The target was an RNase III domain-containing protein from Myxococcota: MIDLRQRSVRTLAWLGDVEFEREVRFRLARRGDFSTDRLDSMKSRIVRAEAQARLLERILPELRADELALVQRGRNAAPPAARRGKGRSTREYRAATGLEALIAGWCIDEVSGRARFDALLGPLLDEAITDALAADARRPRRG

The starting antibody Fv, numbered sequentially along each chain, was: VH: QVQLVQSGAEVKKPGSSVKVSCKASGGTFSLYAIHWVRQAPGQGLEWIGRIDPRYGTTNYNQKFKGRATITADKSTSTAYMELSSLRSEDTAVYYCARNWGKYHDALGYWGQGTLVTVSS VL: QIQLTQSPSSLSASVGDRVTITCSASSSISFLYWYQQKPGKAPKAWIYYADFLASGVPSRFSGSGSGTDYTLTISSLQPEDFATYYCQQSDSTPLTFGGGTKVEIK

Backbone model:
Amino acid sequence: MIDLRQRSVRTLAWLGDVEFEREVRFRLARRGDFSTDRLDSMKSRIVRAEAQARLLERILPELRADELALVQRGRNAAPPAARRGKGRSTREYRAATGLEALIAGWCIDEVSGRARFDALLGPLLDEAITDALAADARRPRRG
Amino acid sequence: QVQLVQSGAEVKKPGSSVKVSCKASGGTFSLYAIHWVRQAPGQGLEWIGRIDPRYGTTNYNQKFKGRATITADKSTSTAYMELSSLRSEDTAVYYCARNWGKYHDALGYWGQGTLVTVSS
Amino acid sequence: QIQLTQSPSSLSASVGDRVTITCSASSSISFLYWYQQKPGKAPKAWIYYADFLASGVPSRFSGSGSGTDYTLTISSLQPEDFATYYCQQSDSTPLTFGGGTKVEIK
Repeated sequence: MIDLRQRSVRTLAWLGDVEFEREVRFRLARRGDFSTDRLDSMKSRIVRAEAQARLLERILPELRADELALVQRGRNAAPPAARRGKGRSTREYRAATGLEALIAGWCIDEVSGRARFDALLGPLLDEAITDALAADARRPRRG
Repeated sequence: QVQLVQSGAEVKKPGSSVKVSCKASGGTFSLYAIHWVRQAPGQGLEWIGRIDPRYGTTNYNQKFKGRATITADKSTSTAYMELSSLRSEDTAVYYCARNWGKYHDALGYWGQGTLVTVSS
Repeated sequence: QIQLTQSPSSLSASVGDRVTITCSASSSISFLYWYQQKPGKAPKAWIYYADFLASGVPSRFSGSGSGTDYTLTISSLQPEDFATYYCQQSDSTPLTFGGGTKVEIK
């Protein structure tokens, strides 16, 4: 059996990126029947690097030693060359990579990973989705 | 918002004991360790010990040779540090501090400090 | 016990200068923190886990390092950064602090 935990932290962050977006997309879709343009707009507010950095900051005090170690591996990984020199904060990009690596670690942990995700990120995602819905409701219509 | 409020300054004679209190508010007292750290005048920071109120377990810097006793009262959200057999070199500001998180001793929140002066 | 050695013990610099403070551990550690203390005040948590800024800490501050060698850097020193900075490890008890680095604005 292949142990995905032994892959590079870049691979873990790459897996966590899609898993985080999957969680956000399903939670948004459950809140209402929106057009895909509106869903993409609301999703983008939640999955962008600066939003992920704020999520990590809020859960960081509650992480266990092994979870924190994985976050730090993700934060210390060199950014992909395609993202180097972009106009975003390097600190926020590194934090997002750390959160994505953590999420991958939870997905791989079939025993307790879902429970950890739900306990730490679940309420914060509900809050972020509620904020995104409020912002979407204020958009001009038929303009 | 987590706040730690300590008891007032004390003047003590050598050989006596002092007990400093630290009342916590704005958080879940039982989930996070409370530490005691002292700072002699013009000197650096020195860890005395900690108590984990959740489990009642303590850990001490052996430098204090059993002179320090750290306790907690969950019903009042208050931690205490008692230092016995006081000497002049125990003159210091004594701080309580609470862990920022559950699993690592990062001292995220600090009391205002309590000056203990030991003089003959 | 793990000893932390800070360098320099004090420094004086002008507003706008880049300032670097070092903390060296006697053995490899994973958990290092930084505190800022102003005269007559309690220390404040400043940097967690070597390089994660505490809430409210200005972005001109950064931390780095792993193993035995850690740094705190101020990219452009401001008058309010006058303070003593301490590192602390939590890998083993007793918890230990560095000796402190006093930063004075010239």

All structures and binding outcomes described here were predicted by computation, not measured.

The first mutant carried L:Y49T in CDR-L2 (L: and H: mark the light and heavy chains; target residues have no prefix). The tyrosine had rested against L60 and L68 and made a backbone hydrogen bond to Q72. Predicted affinity following the swap turned out lower than for the starting design, which remained the running best. No reliable binding mode emerged, but threonine was probably too short to span the leucines.

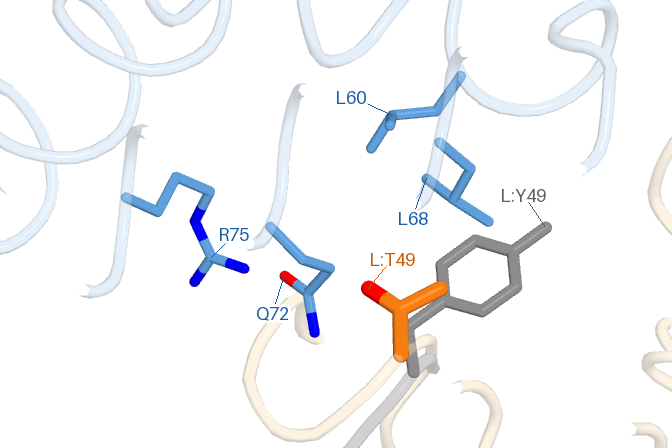
L:Y49T is shown with the old side chain in gray, the new one in orange, and target residues L60, L68, Q72 and R75 in blue. These views use one predicted model apiece and draw its polar contacts as dashes; the description keeps to bonds found in a majority of the models.

The next mutant paired H:Y103H in CDR-H3 with L:F52I in CDR-L2. The tyrosine had lain along E62, L63 and R64, and the phenylalanine against L60 and R75. The pair was expected to weaken the complex greatly. The antibody could not be placed with confidence. Both swaps reduced side-chain surface, and either might have been responsible.

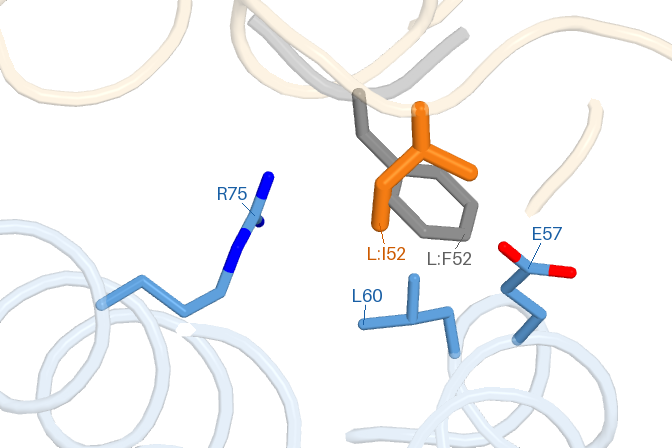
L:F52I is shown beside target residues E57, L60 and R75.

H:W100I replaced the CDR-H3 tryptophan that covered L60 and P61. Following this swap, the modelled complex was far less stable. Its geometry was uncertain, but a compact, branched side chain presumably could not cover this nonpolar patch as the broad indole had.

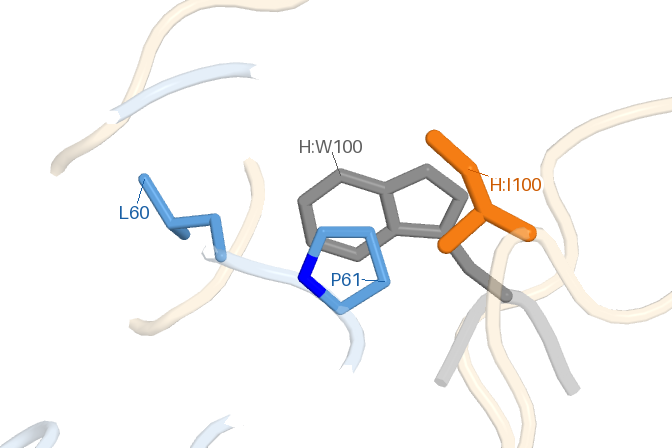
H:W100I is shown with target residues L60 and P61.

In the same loop, H:H104F exchanged a histidine that touched A65. Computed affinity turned out much lower, and no dependable set of new contacts emerged. Phenylalanine, being larger and lacking the ring nitrogens, may have crowded the site or removed a useful capacity for hydrogen bonding.

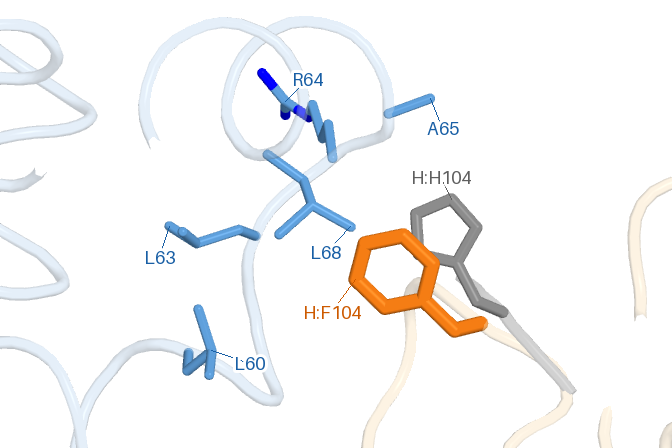
H:H104F is overlaid on the earlier design's pose, near target residues L60, L63, R64, A65 and L68.

H:Y32Q altered the CDR-H1 tyrosine that was hydrogen-bonded to E62. The swap was expected to weaken the complex severely, and it left the binding mode unresolved. Although glutamine could also donate a hydrogen bond, its shorter, more flexible side chain probably held the donor less well against the carboxylate.

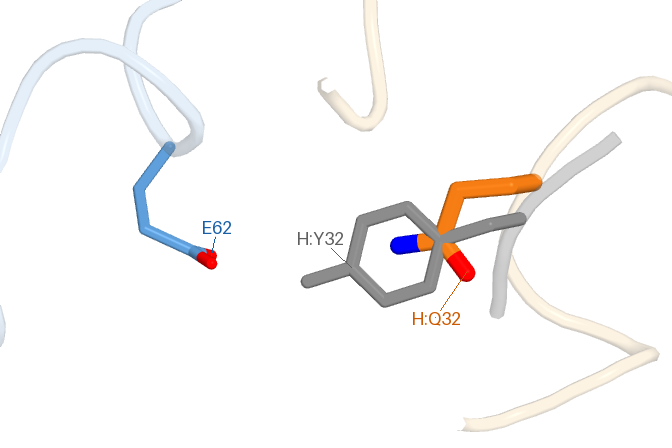
H:Y32Q is shown with target residue E62.

H:K102R and L:F52W were introduced together. The CDR-H3 lysine had leaned on E62, formed a salt bridge with it, and shared a backbone-to-backbone hydrogen bond with P61; the phenylalanine had contacted L60 and R75. Following these swaps, the modelled complex was more stable, and the mutant became the running best. Arginine preserved the lysine's interactions, while tryptophan kept L60 and R75 and also reached L56, E57 and A95. The wider footprint suggested that the larger ring filled the site better, although its contribution could not be separated from the arginine's.

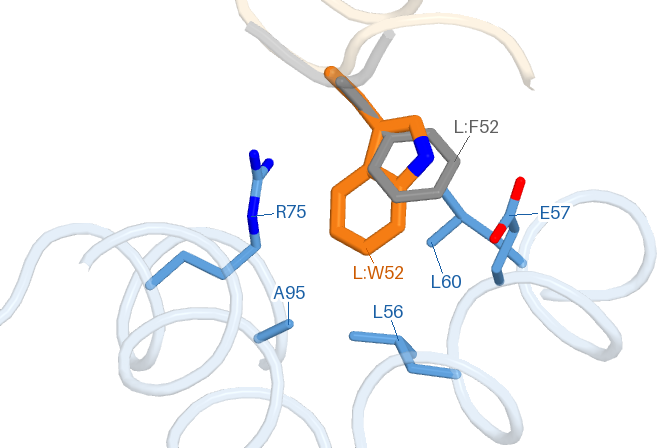
L:F52W is shown among target residues L56, E57, L60, R75 and A95.

On that background, L:T93L changed a CDR-L3 threonine that had no persistent contact with the target. Predicted affinity turned out higher, and the swap was carried forward. The leucine made no lasting contact either, so the interface offered no explanation for the gain.

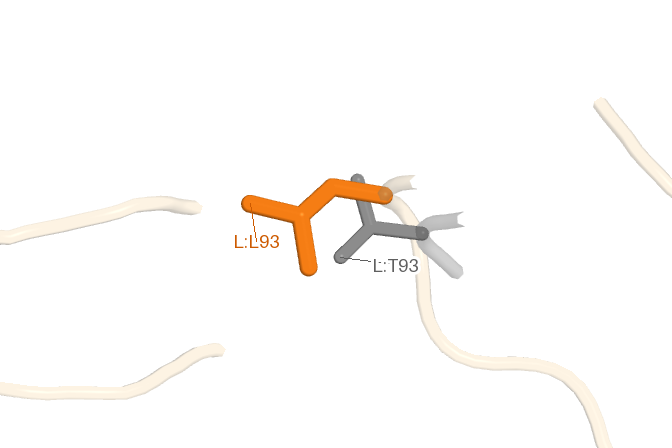
L:T93L is shown with no target residue near enough to be drawn.

Another mutant combined H:G101L in CDR-H3 with L:F31V in CDR-L1. The glycine had only grazed P61 and E62, whereas the phenylalanine sat against A65 and L68. The combination was expected to leave the complex far weaker than that of the running best. No trustworthy arrangement was found. Crowding by leucine and lost coverage from the smaller valine were both plausible causes.

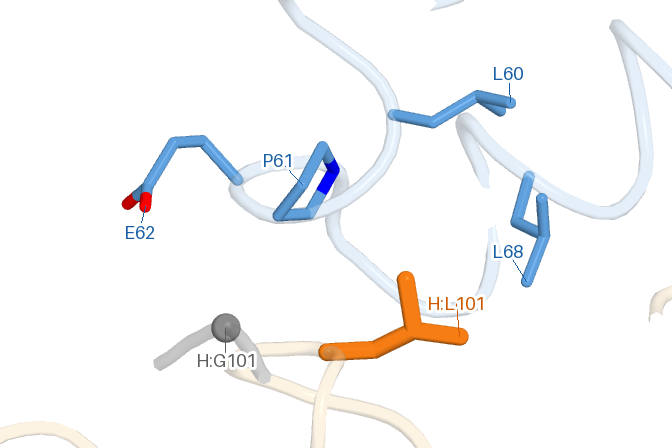
H:G101L is shown near target residues L60, P61, E62 and L68.

H:W100I was then tried on the current running best, where the tryptophan still lay over L60 and P61. Following the swap, the computed complex was far less stable, again without a well-defined binding mode. The swaps adopted in the meantime had apparently not made the indole dispensable.

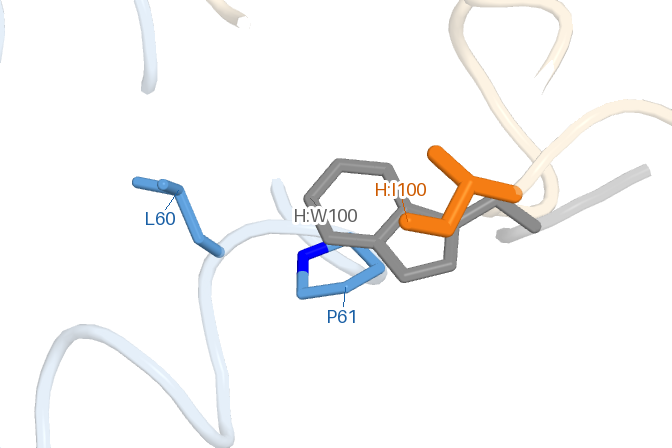
H:W100I is shown in this background with target residues L60 and P61.

H:G101A added just a methyl group to the glycine that skirted P61 and E62. Predicted affinity turned out lower. Alanine did settle against P61, so closer contact was no guarantee of improvement. The loop may have needed glycine's small size or backbone freedom, a reading also consistent with the earlier mutant containing H:G101L.

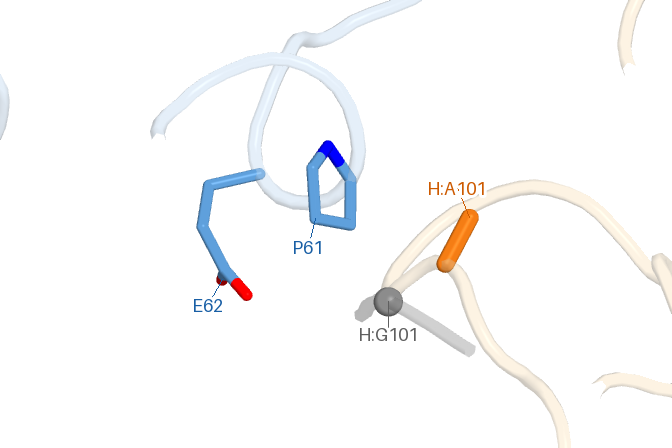
H:G101A is shown beside target residues P61 and E62.

L:D51V replaced a CDR-L2 aspartate that formed salt bridges with R75 and R94. This swap was expected to strengthen the complex, and it joined the running best. Valine gave up the charge pairing and rested against R75. Its neighbour L:W52 lost touch with E57 but gained contact with V71 and a hydrogen bond to Q72. The salt bridges may have done little to repay the cost of stripping water from their charges, while valine perhaps let the tryptophan seat more favorably.

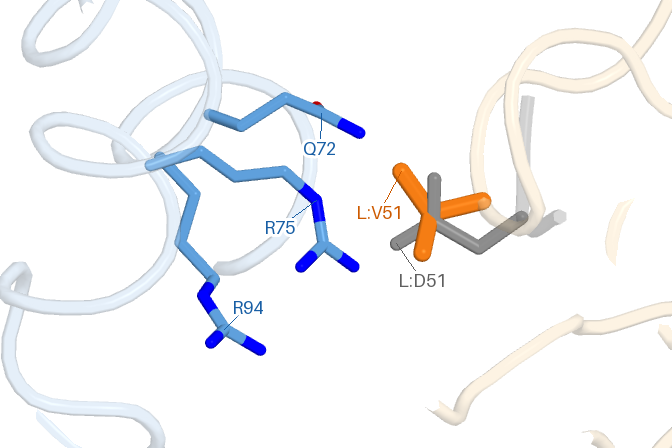
L:D51V is shown with target residues Q72, R75 and R94.

H:T57D and H:Y103T came next, in one mutant. The CDR-H2 threonine had no consistent target partner, while the tyrosine lined E62, L63 and R64. Following these swaps, the modelled complex was much less stable. H:D57 likewise found no partner, H:T103 only brushed P61, E62 and L63, and the hydrogen bond from H:Y32 to E62 disappeared. Loss of the tyrosine ring seemed the likelier cause, though an effect of the added charge could not be excluded.

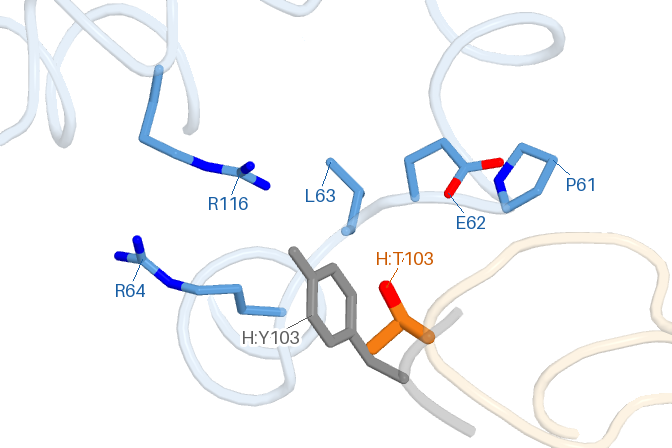
H:Y103T is shown near target residues P61, E62, L63, R64 and R116.

H:W100Y put a different aromatic residue in place of the tryptophan over L60 and P61. Computed affinity turned out far lower. Tyrosine retained P61 but not L60. H:R102 regained a backbone hydrogen bond with P61, while H:H104 lost one that it had been making to the backbone of L63. Together with the isoleucine mutants, this suggested that the position needed the full reach of the indole, beyond aromatic or hydrophobic character alone.

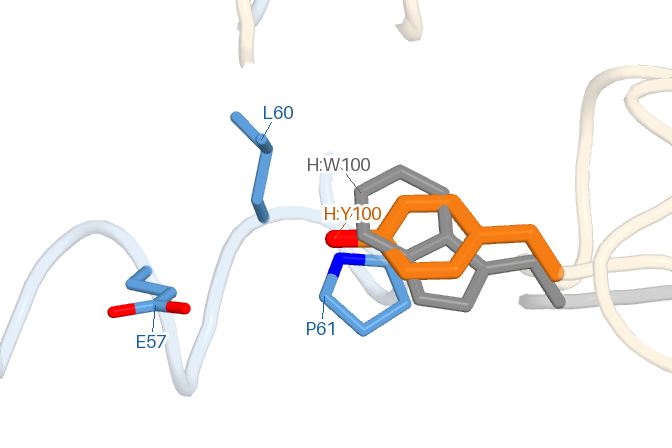
H:W100Y is shown with target residues E57, L60 and P61.

L:Y49E and L:W52I changed CDR-L2 at two sites. The tyrosine had covered L60 and L68, with hydrogen bonds to the backbone of L60 and, through its own backbone, to Q72. The tryptophan had contacted L56, L60, V71, R75 and A95 and hydrogen-bonded to Q72. These swaps were expected to weaken the complex greatly, and no new contacts could be assigned reliably. Removing both rings and placing a charge beside the leucines probably spoiled the nonpolar fit, though neither swap was tested alone.

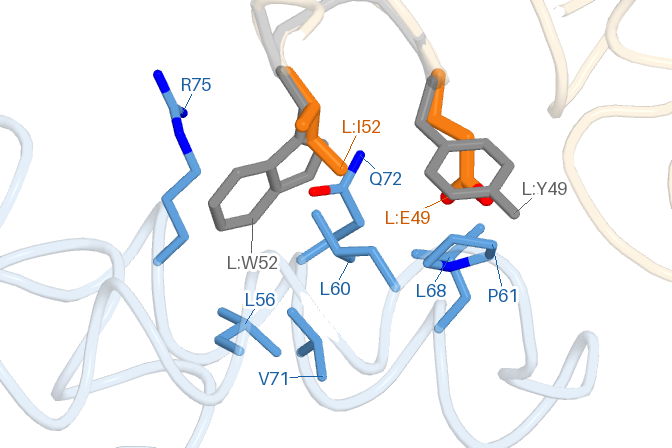
L:Y49E and L:W52I are overlaid on the earlier design's pose, among target residues including L56, L60, L68, V71, Q72 and R75.

The best design overall carried H:K102R, L:D51V, L:F52W and L:T93L. Its interface was modelled with confidence, and it was predicted to bind far better than the starting antibody.

Its sequence was: VH: QVQLVQSGAEVKKPGSSVKVSCKASGGTFSLYAIHWVRQAPGQGLEWIGRIDPRYGTTNYNQKFKGRATITADKSTSTAYMELSSLRSEDTAVYYCARNWGRYHDALGYWGQGTLVTVSS VL: QIQLTQSPSSLSASVGDRVTITCSASSSISFLYWYQQKPGKAPKAWIYYAVWLASGVPSRFSGSGSGTDYTLTISSLQPEDFATYYCQQSDSLPLTFGGGTKVEIK

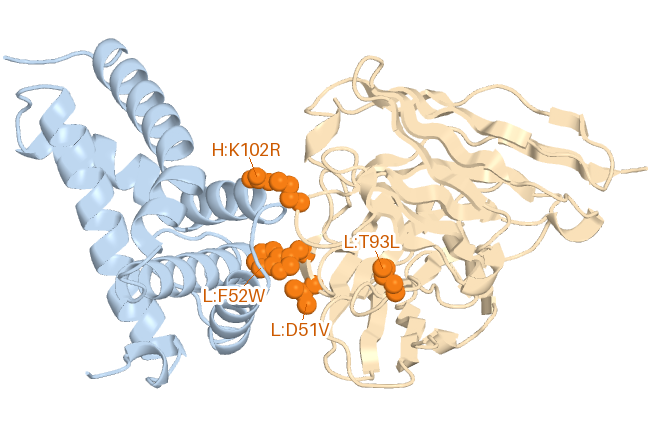
The whole final complex is shown with the target in pale blue, the binder in pale orange, and side chains that differ from the start as orange spheres.

Overall, the predictions favored broad aromatic side chains against the target's helical surface around L60 and L68, supplied by H:W100, L:F31, L:Y49 and L:W52. Beside R75, they preferred a small nonpolar valine at L:51 to a complementary negative charge. Along the target loop from P61 to R64, the favored design combined packing by H:Y103 with polar recognition: H:Y32 and the positively charged H:R102 held E62, and H:H104 bonded to the backbone of L63. Glycine was preferred at H:101, as was leucine at L:93, the latter for no evident structural reason. The changes to avoid, on these predictions, were shrinking the interface aromatics, adding bulk at H:101, and exchanging the polar ring of H:H104 for a purely hydrophobic one.